Side-chain swaps in a two-helix minibinder against RteC

The target is the RteC protein from Marinilabiliaceae, possibly a single domain of it: MEQETEKFIRKVEQKFKGGQVSITEFERLIKEWGQLIAVSCYEQHNMKQTYLNLNHLKFTVQWFKQQNADKSGHLQYFLDNMIQYIGVELESLTMYPEIAIETPEVNGTQFNTMRWTTNKRSLIELICALKEAGCINKGTIPLQKLVEHFGAIFGVDLKNYHQELYKIAARKPQDNTDDRAYFLNALAGKFNEKMLVL

The starting design is a minibinder of 79 residues: RDRRDRDRRRIRDRRFRARRKFRREYFKLMHEFGKLLANGKNKKDFKKLKKRTKKWRKEFRKFFRNARRDLRRERRRRR

The predicted pose of the binder on its target:
Amino acid sequence: MEQETEKFIRKVEQKFKGGQVSITEFERLIKEWGQLIAVSCYEQHNMKQTYLNLNHLKFTVQWFKQQNADKSGHLQYFLDNMIQYIGVELESLTMYPEIAIETPEVNGTQFNTMRWTTNKRSLIELICALKEAGCINKGTIPLQKLVEHFGAIFGVDLKNYHQELYKIAARKPQDNTDDRAYFLNALAGKFNEKMLVL
Amino acid sequence: RDRRDRDRRRIRDRRFRARRKFRREYFKLMHEFGKLLANGKNKKDFKKLKKRTKKWRKEFRKFFRNARRDLRRERRRRR
């Protein structure tokens, strides 16, 4: 994380140190900035860790801005705006624990990246249920292939899905409820709650 | 209870929409900055852009300050 941040900041420095920056180069830099935040701060799926990562990133940019206080006003403006954007993320994070990472927009164009923001076991529970219910190609797609596709869609490594399935299957239904289908039951509850307020 | 739940959902949705708005405005400002950098760094245009950015920061700070105040009032009423 810190090495990736320093690499990005050095790239910013070089772009502003040289001559003219093309619109294409700058838009790539902005996309990289959005990606850096998404990967370095939000990927761990943990609000406390995300808060710490965002603050660490903010302090790093502030330090870099101070080291470049005598540089061009354009670089200073850009660094200030990076700091202020981190401020937007920090303020938003404190409002709701379920705030998900949404890809930043560039020129009204959003990065088409969906992220799974709960644990992997819940996603695997959902995928398995969809397969058994025959919801996808009448259940003819092998589970391994479904897991690969969902993992690619959500940017999640699901190679260990067998272990997660074993843990789901090992849940004890002794509590007279659907302990094994915990995520699916919570999902149905959220859906019904939404339907009551349409 | 149904009114309280509806109010909480409305406030949450408003805050999510505001978050997306402020994110979009930030990247819109950065796109305009990119145009300025590519097209000769006009001093008058840069001054205008800095003024728009300052307005964006003020609107953001005001919105979240008010949102935090409203959330604290809601929490006190539950007690």

The site is a long, mostly helical surface. At one end, the target's Phe16, Phe26, His74, Tyr77 and Phe78 form an aromatic cluster. Its Ile30, Trp33, Asn81 and Tyr85 line the middle, and beyond Gln84 and Val88 the surface turns acidic at Glu89 and Glu91. The binder lays two helices, joined by a loop, along this stretch. Every structure and every effect on binding described here comes from computational prediction, with nothing measured.

The first variant, Y26W, is predicted to be beneficial. The binder's Tyr26, in the first helix, hydrogen bonds to the target's Trp33 and lies against Trp33, Asn81 and Tyr85. Tryptophan keeps those neighbours, reaches Ile30 as well, and hydrogen bonds to the backbone of Asn81 instead. The larger ring probably fills this partly hydrophobic hollow more completely. The swap is carried forward into the best design so far.

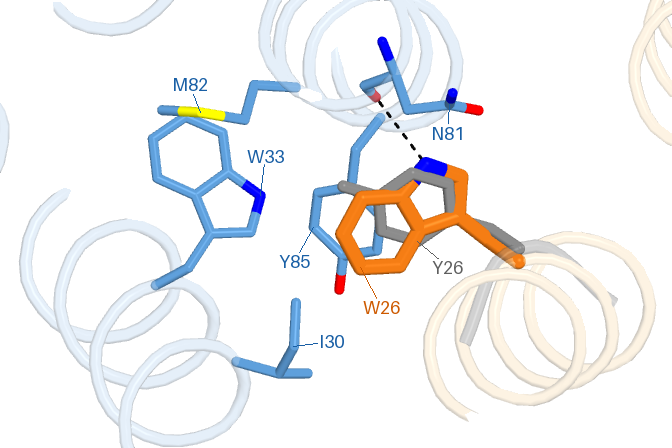
Y26W with target residues Ile30, Trp33, Asn81 and Tyr85, showing the old side chain in gray, the new one in orange and the target's residues in blue. Each close-up shows one of several predicted models, with close polar atoms joined by dashes; the text goes by what most predictions agree on, which may be fewer bonds.

T53A+L71R, both in the second helix, scores below the best design so far. Alanine still touches the target's Tyr77 but cannot make threonine's hydrogen bond to it. Binder Leu71 has no stable partner in this design, and arginine only grazes the target's Met95. The missing hydroxyl is a plausible cause, though binder Arg68 also loses its salt bridge to target Glu91, and the two swaps cannot be separated.

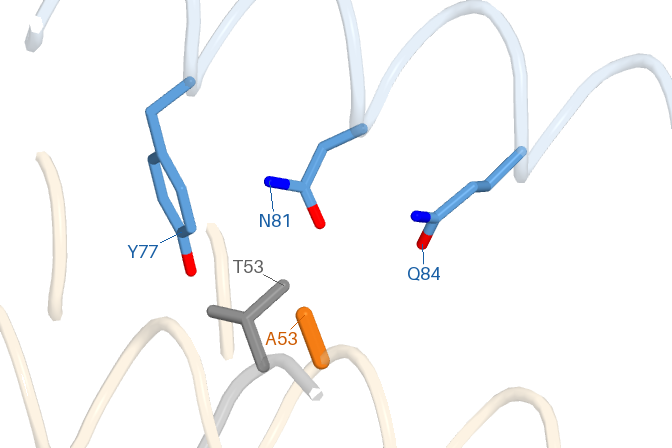
T53A beside the target's Tyr77, Asn81 and Gln84.

R8K+F64K is predicted to be neutral. Lysine at binder position 8 gives up arginine's salt bridge to the target's Glu98. At 64, lysine stays against target Glu91 but loses the phenylalanine's contact with Met95. These outlying interactions appear to contribute little.

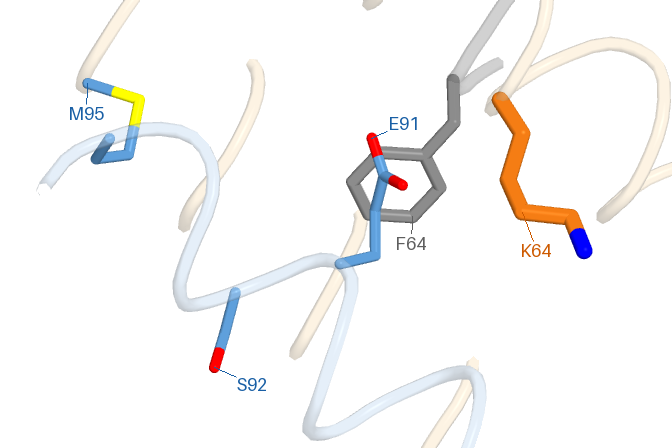
F64K with the target's Glu91, Ser92 and Met95.

With F27Y, predicted affinity hardly moves. Either ring rests on the target's Ile30 and Tyr85, and the added hydroxyl finds no hydrogen-bond partner, so it seems to be accommodated without adding anything.

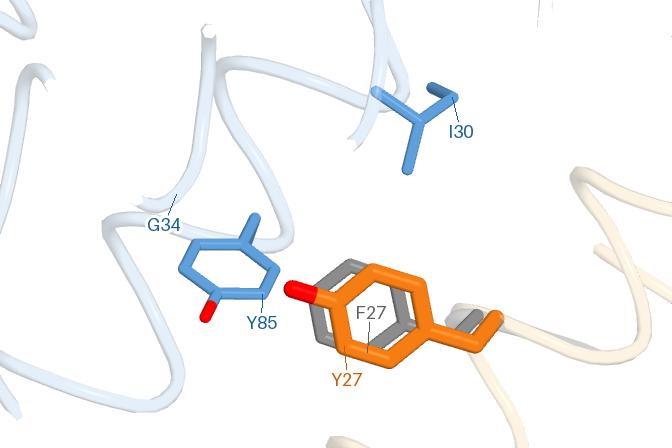
F27Y among target residues Ile30, Gly34 and Tyr85.

A38S+R57K scores level with the best design so far. At the end of the binder's first helix, Ala38 makes a backbone hydrogen bond to the target's Gln20 and touches Ser22 and Ile23. Serine keeps Ser22 and bonds backbone to backbone with Val21, apparently an even trade. At binder position 57, lysine leans on target Gln84 as arginine does.

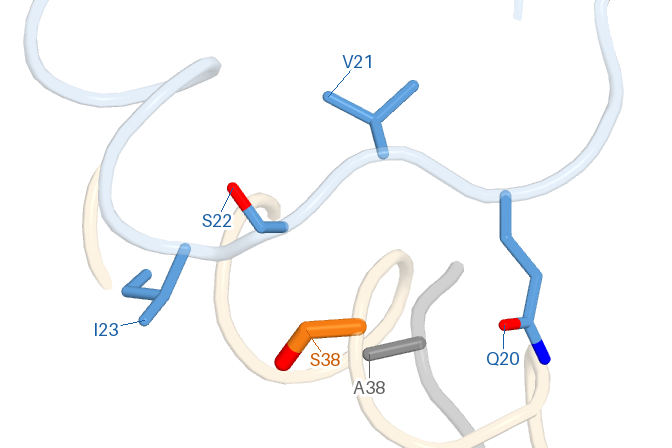
A38S next to the target's Gln20, Val21, Ser22 and Ile23.

K50Y leaves predicted affinity about where it is. In the binder's second helix, Lys50 touches only the target's Tyr77, whereas tyrosine also spreads over Asp80, Asn81 and Gln84 and hydrogen bonds to Gln84. Meanwhile the binder's Phe22, Trp26 and Met30 lose touch with target Val88, Ile30 and Tyr77, respectively. Gains on one helix may be offset on the other, so a busier side chain need not mean a better design.

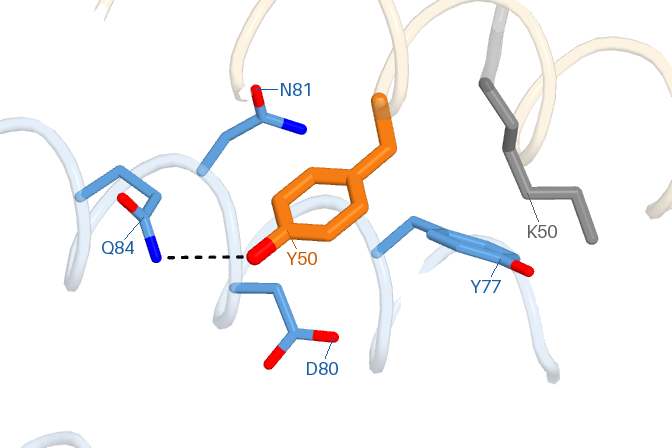
K50Y with target residues Tyr77, Asp80, Asn81 and Gln84.

The prediction for R23Q+F27M is neutral. Binder Arg23 lies on the target's Tyr85 and forms a salt bridge with Glu89; glutamine holds Glu89 through a hydrogen bond and shifts toward Val88. Methionine at 27 retains target Ile30 but lets go of Tyr85. A polar group at 23 and a hydrophobic one at 27 may be enough.

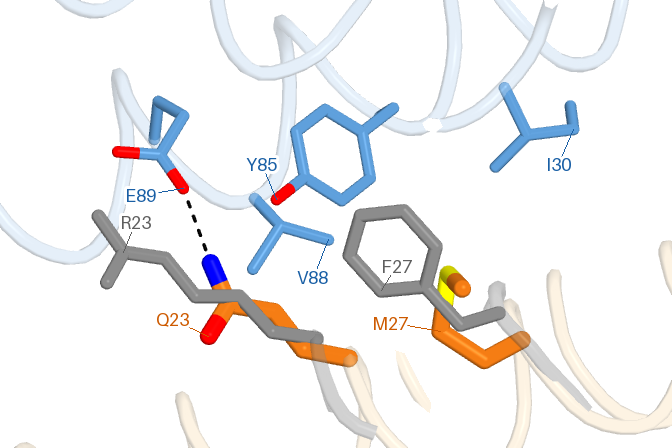
R23Q+F27M with the target's Ile30, Tyr85, Val88 and Glu89.

With K41S+F46Y, predicted affinity falls. In the binder's loop, serine replaces lysine's packing against the target's His74 with a hydrogen bond. Tyrosine at 46 keeps the phenylalanine's contacts with target His74 and Tyr77 but loses Gly73, and the binder's Met30 and Thr53 no longer pack against Tyr77. The pair may loosen the fit around that ring, though neither swap can be singled out.

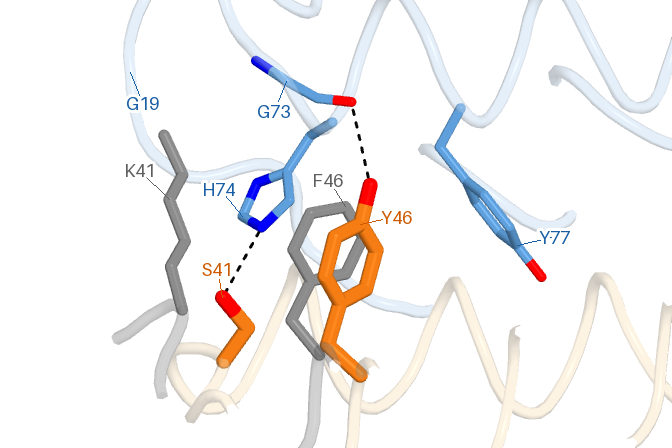
K41S+F46Y near the target's Gly73, His74 and Tyr77.

W26E+K35W is predicted to be strongly deleterious. The variant cannot be placed on the target with any confidence, so there are no new contacts to read. Beforehand, binder Lys35 only brushes the target's Ile23, while Trp26 sits among Ile30, Trp33, Asn81 and Tyr85. Putting a carboxylate into those largely nonpolar surroundings is the likelier problem, since burying a charge is costly, but a bulky residue at 35 could contribute.

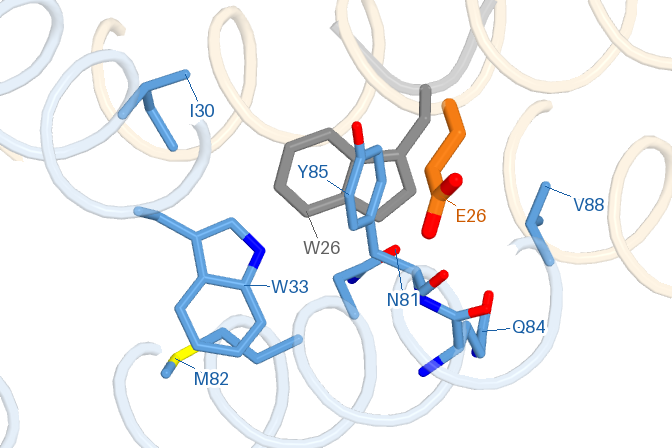
W26E, with the variant laid onto the earlier design's pose, among target residues Ile30, Trp33, Asn81 and Tyr85.

F33L scores far below the best design so far. From the binder's first helix, Phe33 reaches into the target's aromatic cluster, meeting Phe16, Phe26, His74, Tyr77 and Phe78. Leucine loses Phe16 and His74. Because this is a single swap between hydrophobic residues, it suggests that greasiness alone is insufficient: the pocket seems to need the size and flat shape of a ring.

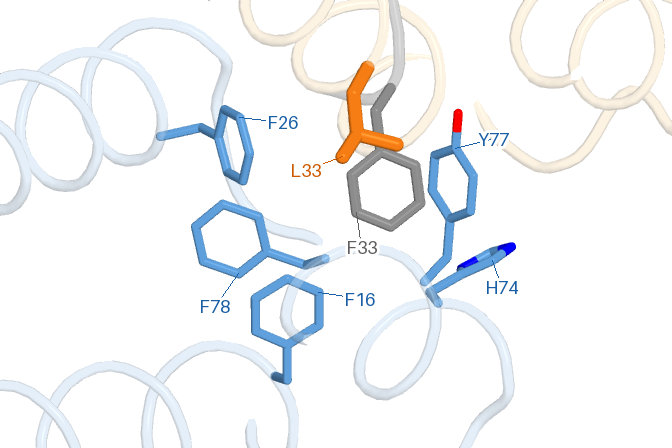
F33L with the target's Phe16, Phe26, His74, Tyr77 and Phe78.

R20Q+F60Y makes little difference to predicted affinity. Binder position 20 has no lasting contact as either residue. In the second helix, Phe60 covers the target's Gly87, Val88 and Glu91; tyrosine drops Glu91 and hydrogen bonds to the side chain and backbone of Gln84. Such bonds may merely replace ones made with water, or be offset by the loss of the salt bridge from binder Arg19 to target Glu89.

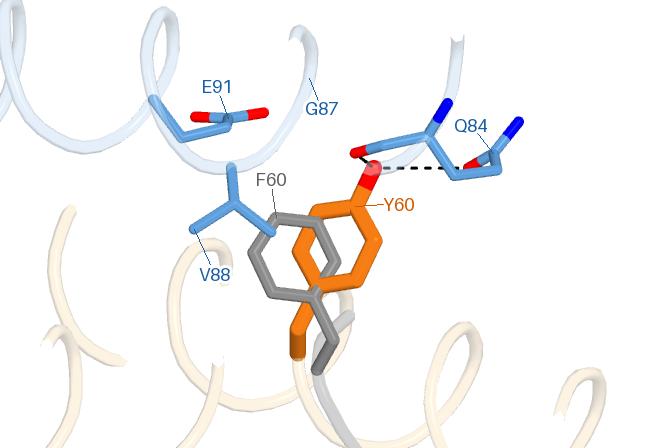
F60Y beside target residues Gln84, Gly87, Val88 and Glu91.

H31V is predicted to be deleterious. His31, in the binder's first helix, hydrogen bonds to the target's Glu27. Valine can touch that glutamate but offers its carboxylate no partner, which probably accounts for some of the drop. A branched valine is also less comfortable in a helix, and the nearby binder residues Trp26 and Phe27 slip off target Ile30 and Tyr85, respectively.

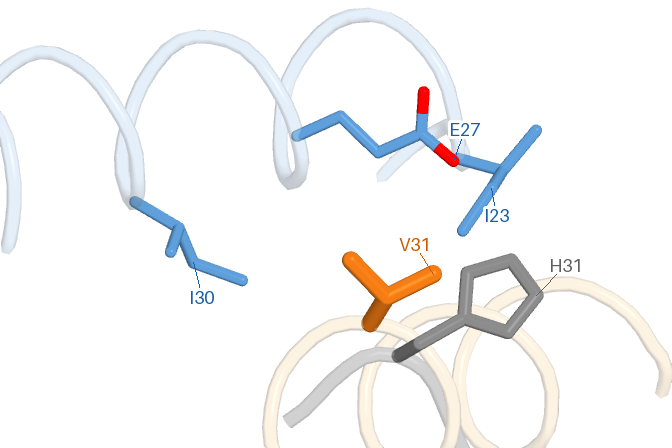
H31V with the target's Ile23, Glu27 and Ile30.

W26T+W56I lowers predicted affinity. Threonine only skims the target's Ile30, Asn81 and Gln84, without the tryptophan's contacts to Trp33 and Tyr85 or its backbone hydrogen bond. On the second helix, binder Trp56 rests on target Gln84 and Val88, while isoleucine scarcely reaches Gln84. Removing both large rings probably leaves the middle of the interface underfilled, though their separate shares are unknown.

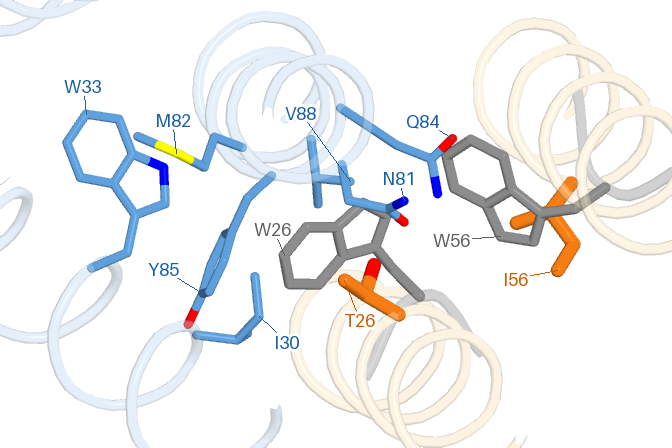
W26T+W56I with target residues Ile30, Trp33, Asn81, Gln84, Tyr85 and Val88.

A38Y+F64H scores below the best design so far. Tyrosine at 38 still touches the target's Ser22 but loses alanine's contact with Ile23 and the backbone hydrogen bond to Gln20. Histidine at 64 keeps the phenylalanine's target partners, Glu91 and Met95. Since serine at 38 and lysine at 64 are tolerated in earlier variants, bulk at 38 is the more likely cause, although it is not tested alone.

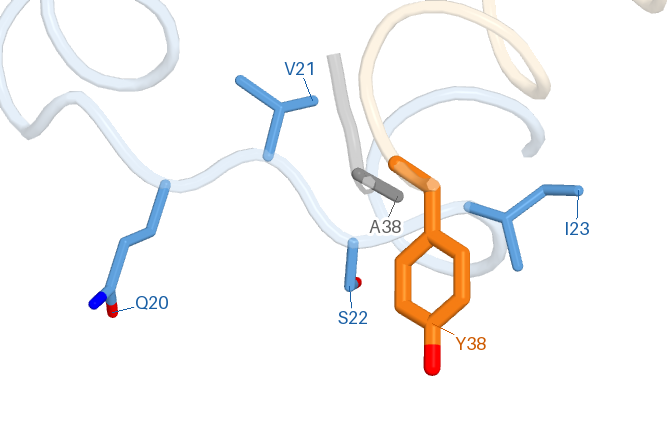
A38Y beside the target's Gln20, Val21, Ser22 and Ile23.

F16E+R57K comes out neutral in the prediction. The binder's own Phe16 has no persistent contact with the target in the best design so far, and neither does glutamate, which may be why so drastic a change in chemistry passes unnoticed. Lysine at 57 again takes over arginine's contact with target Gln84.

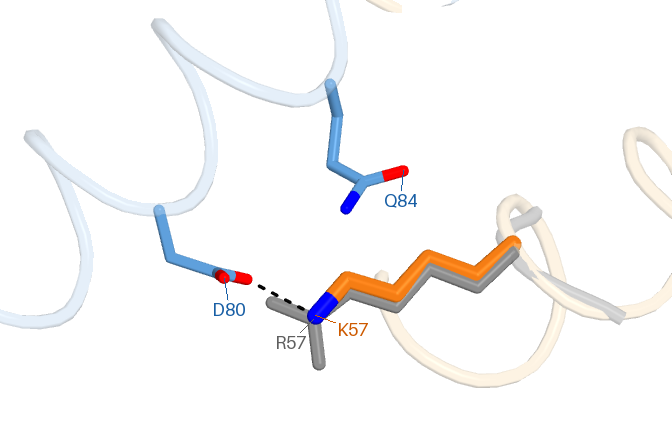
R57K with the target's Asp80 and Gln84.

For L37Y, predicted affinity falls. Binder Leu37, one helical turn from Phe33, fits against the target's Phe16, Phe26 and His74. Tyrosine keeps Phe16 and His74 but exchanges Phe26 for Val21 in the neighbouring loop. The longer, polar-tipped side chain seems to fit this edge of the aromatic cluster less snugly than leucine.

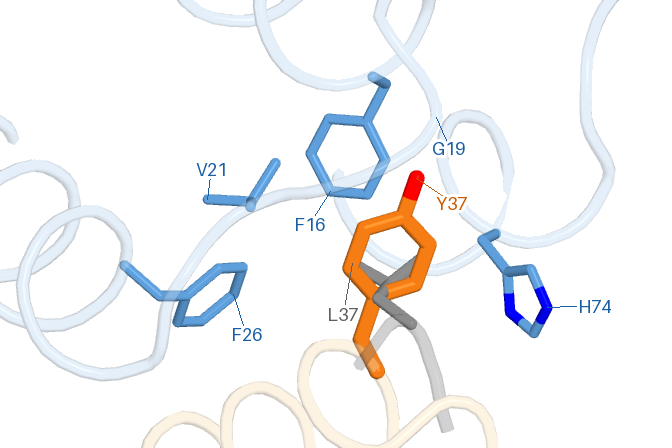
L37Y among target residues Phe16, Val21, Phe26 and His74.

R57Y+F60M scores about the same as the best design so far. Tyrosine at 57 lies against the target's Gln84, as arginine and lysine do, so a positive charge seems unnecessary there. Methionine at 60 gives up the phenylalanine's contact with target Gly87 but still covers Val88 and Glu91.

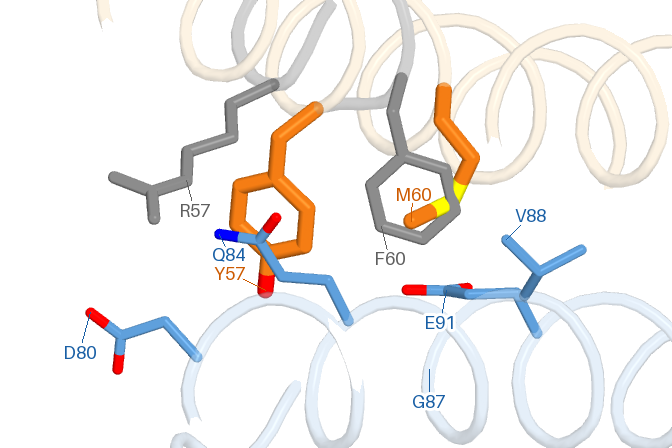
R57Y+F60M with the target's Gln84, Gly87, Val88 and Glu91.

R14A+F60M is predicted to be beneficial. Arg14, in the binder's first helix, has no settled partner, and alanine makes only glancing contact with the target's Met95. Methionine at 60 again keeps target Val88 and Glu91 while leaving Gly87. Elsewhere, binder Arg23 gains a hydrogen bond to target Tyr85, and binder Arg75 reaches Pro97. These small shifts do not clearly explain the gain. F60M is neutral alongside R57Y, which hints at a role for R14A, but neither swap is isolated. Both are carried forward.

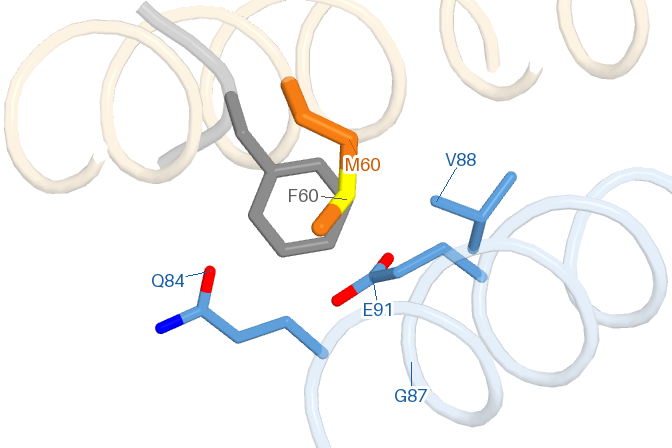
F60M beside the target's Gln84, Gly87, Val88 and Glu91.

The best design overall is Y26W+R14A+F60M, which scores above the start and has a confidently predicted interface: RDRRDRDRRRIRDARFRARRKFRREWFKLMHEFGKLLANGKNKKDFKKLKKRTKKWRKEMRKFFRNARRDLRRERRRRR

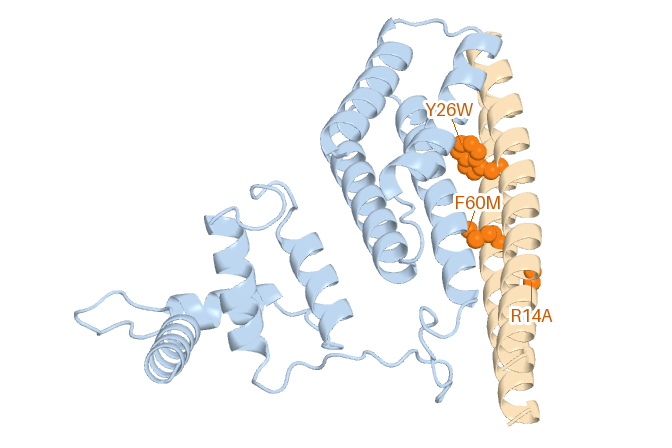
The whole final complex, with the target in pale blue, the binder in pale orange and the side chains that differ from the start as orange spheres.

The predictions favor a binder anchored by two rings on its first helix: phenylalanine at 33 in the target's aromatic cluster, and tryptophan at 26 against the target's Ile30, Trp33, Asn81 and Tyr85. Around them, they prefer leucine to tyrosine at 37, and a hydrogen-bonding residue such as histidine at 31, facing target Glu27. Binder Met30 lies between the anchors but is never varied. Paired swaps give weaker support for keeping a small residue at 38, along with the binder's Lys41, Phe46, Thr53 and Trp56.

There is more freedom elsewhere on the binder. Positions 27 and 60 accept an aromatic ring or methionine, 57 takes several long side chains, and swaps at 8, 16, 20, 23 and 50 appear in neutral variants. Alanine at 14 with methionine at 60 is favored as a pair. What the predictions discourage is shrinking the ring at 33 or removing the polar partner at 31, and probably also placing a small or charged residue at 26 or a bulky one at 38. Extra hydrogen bonds to the target's Gln84 bring no predicted gain, so a close fit in the aromatic and hydrophobic pockets appears to matter more.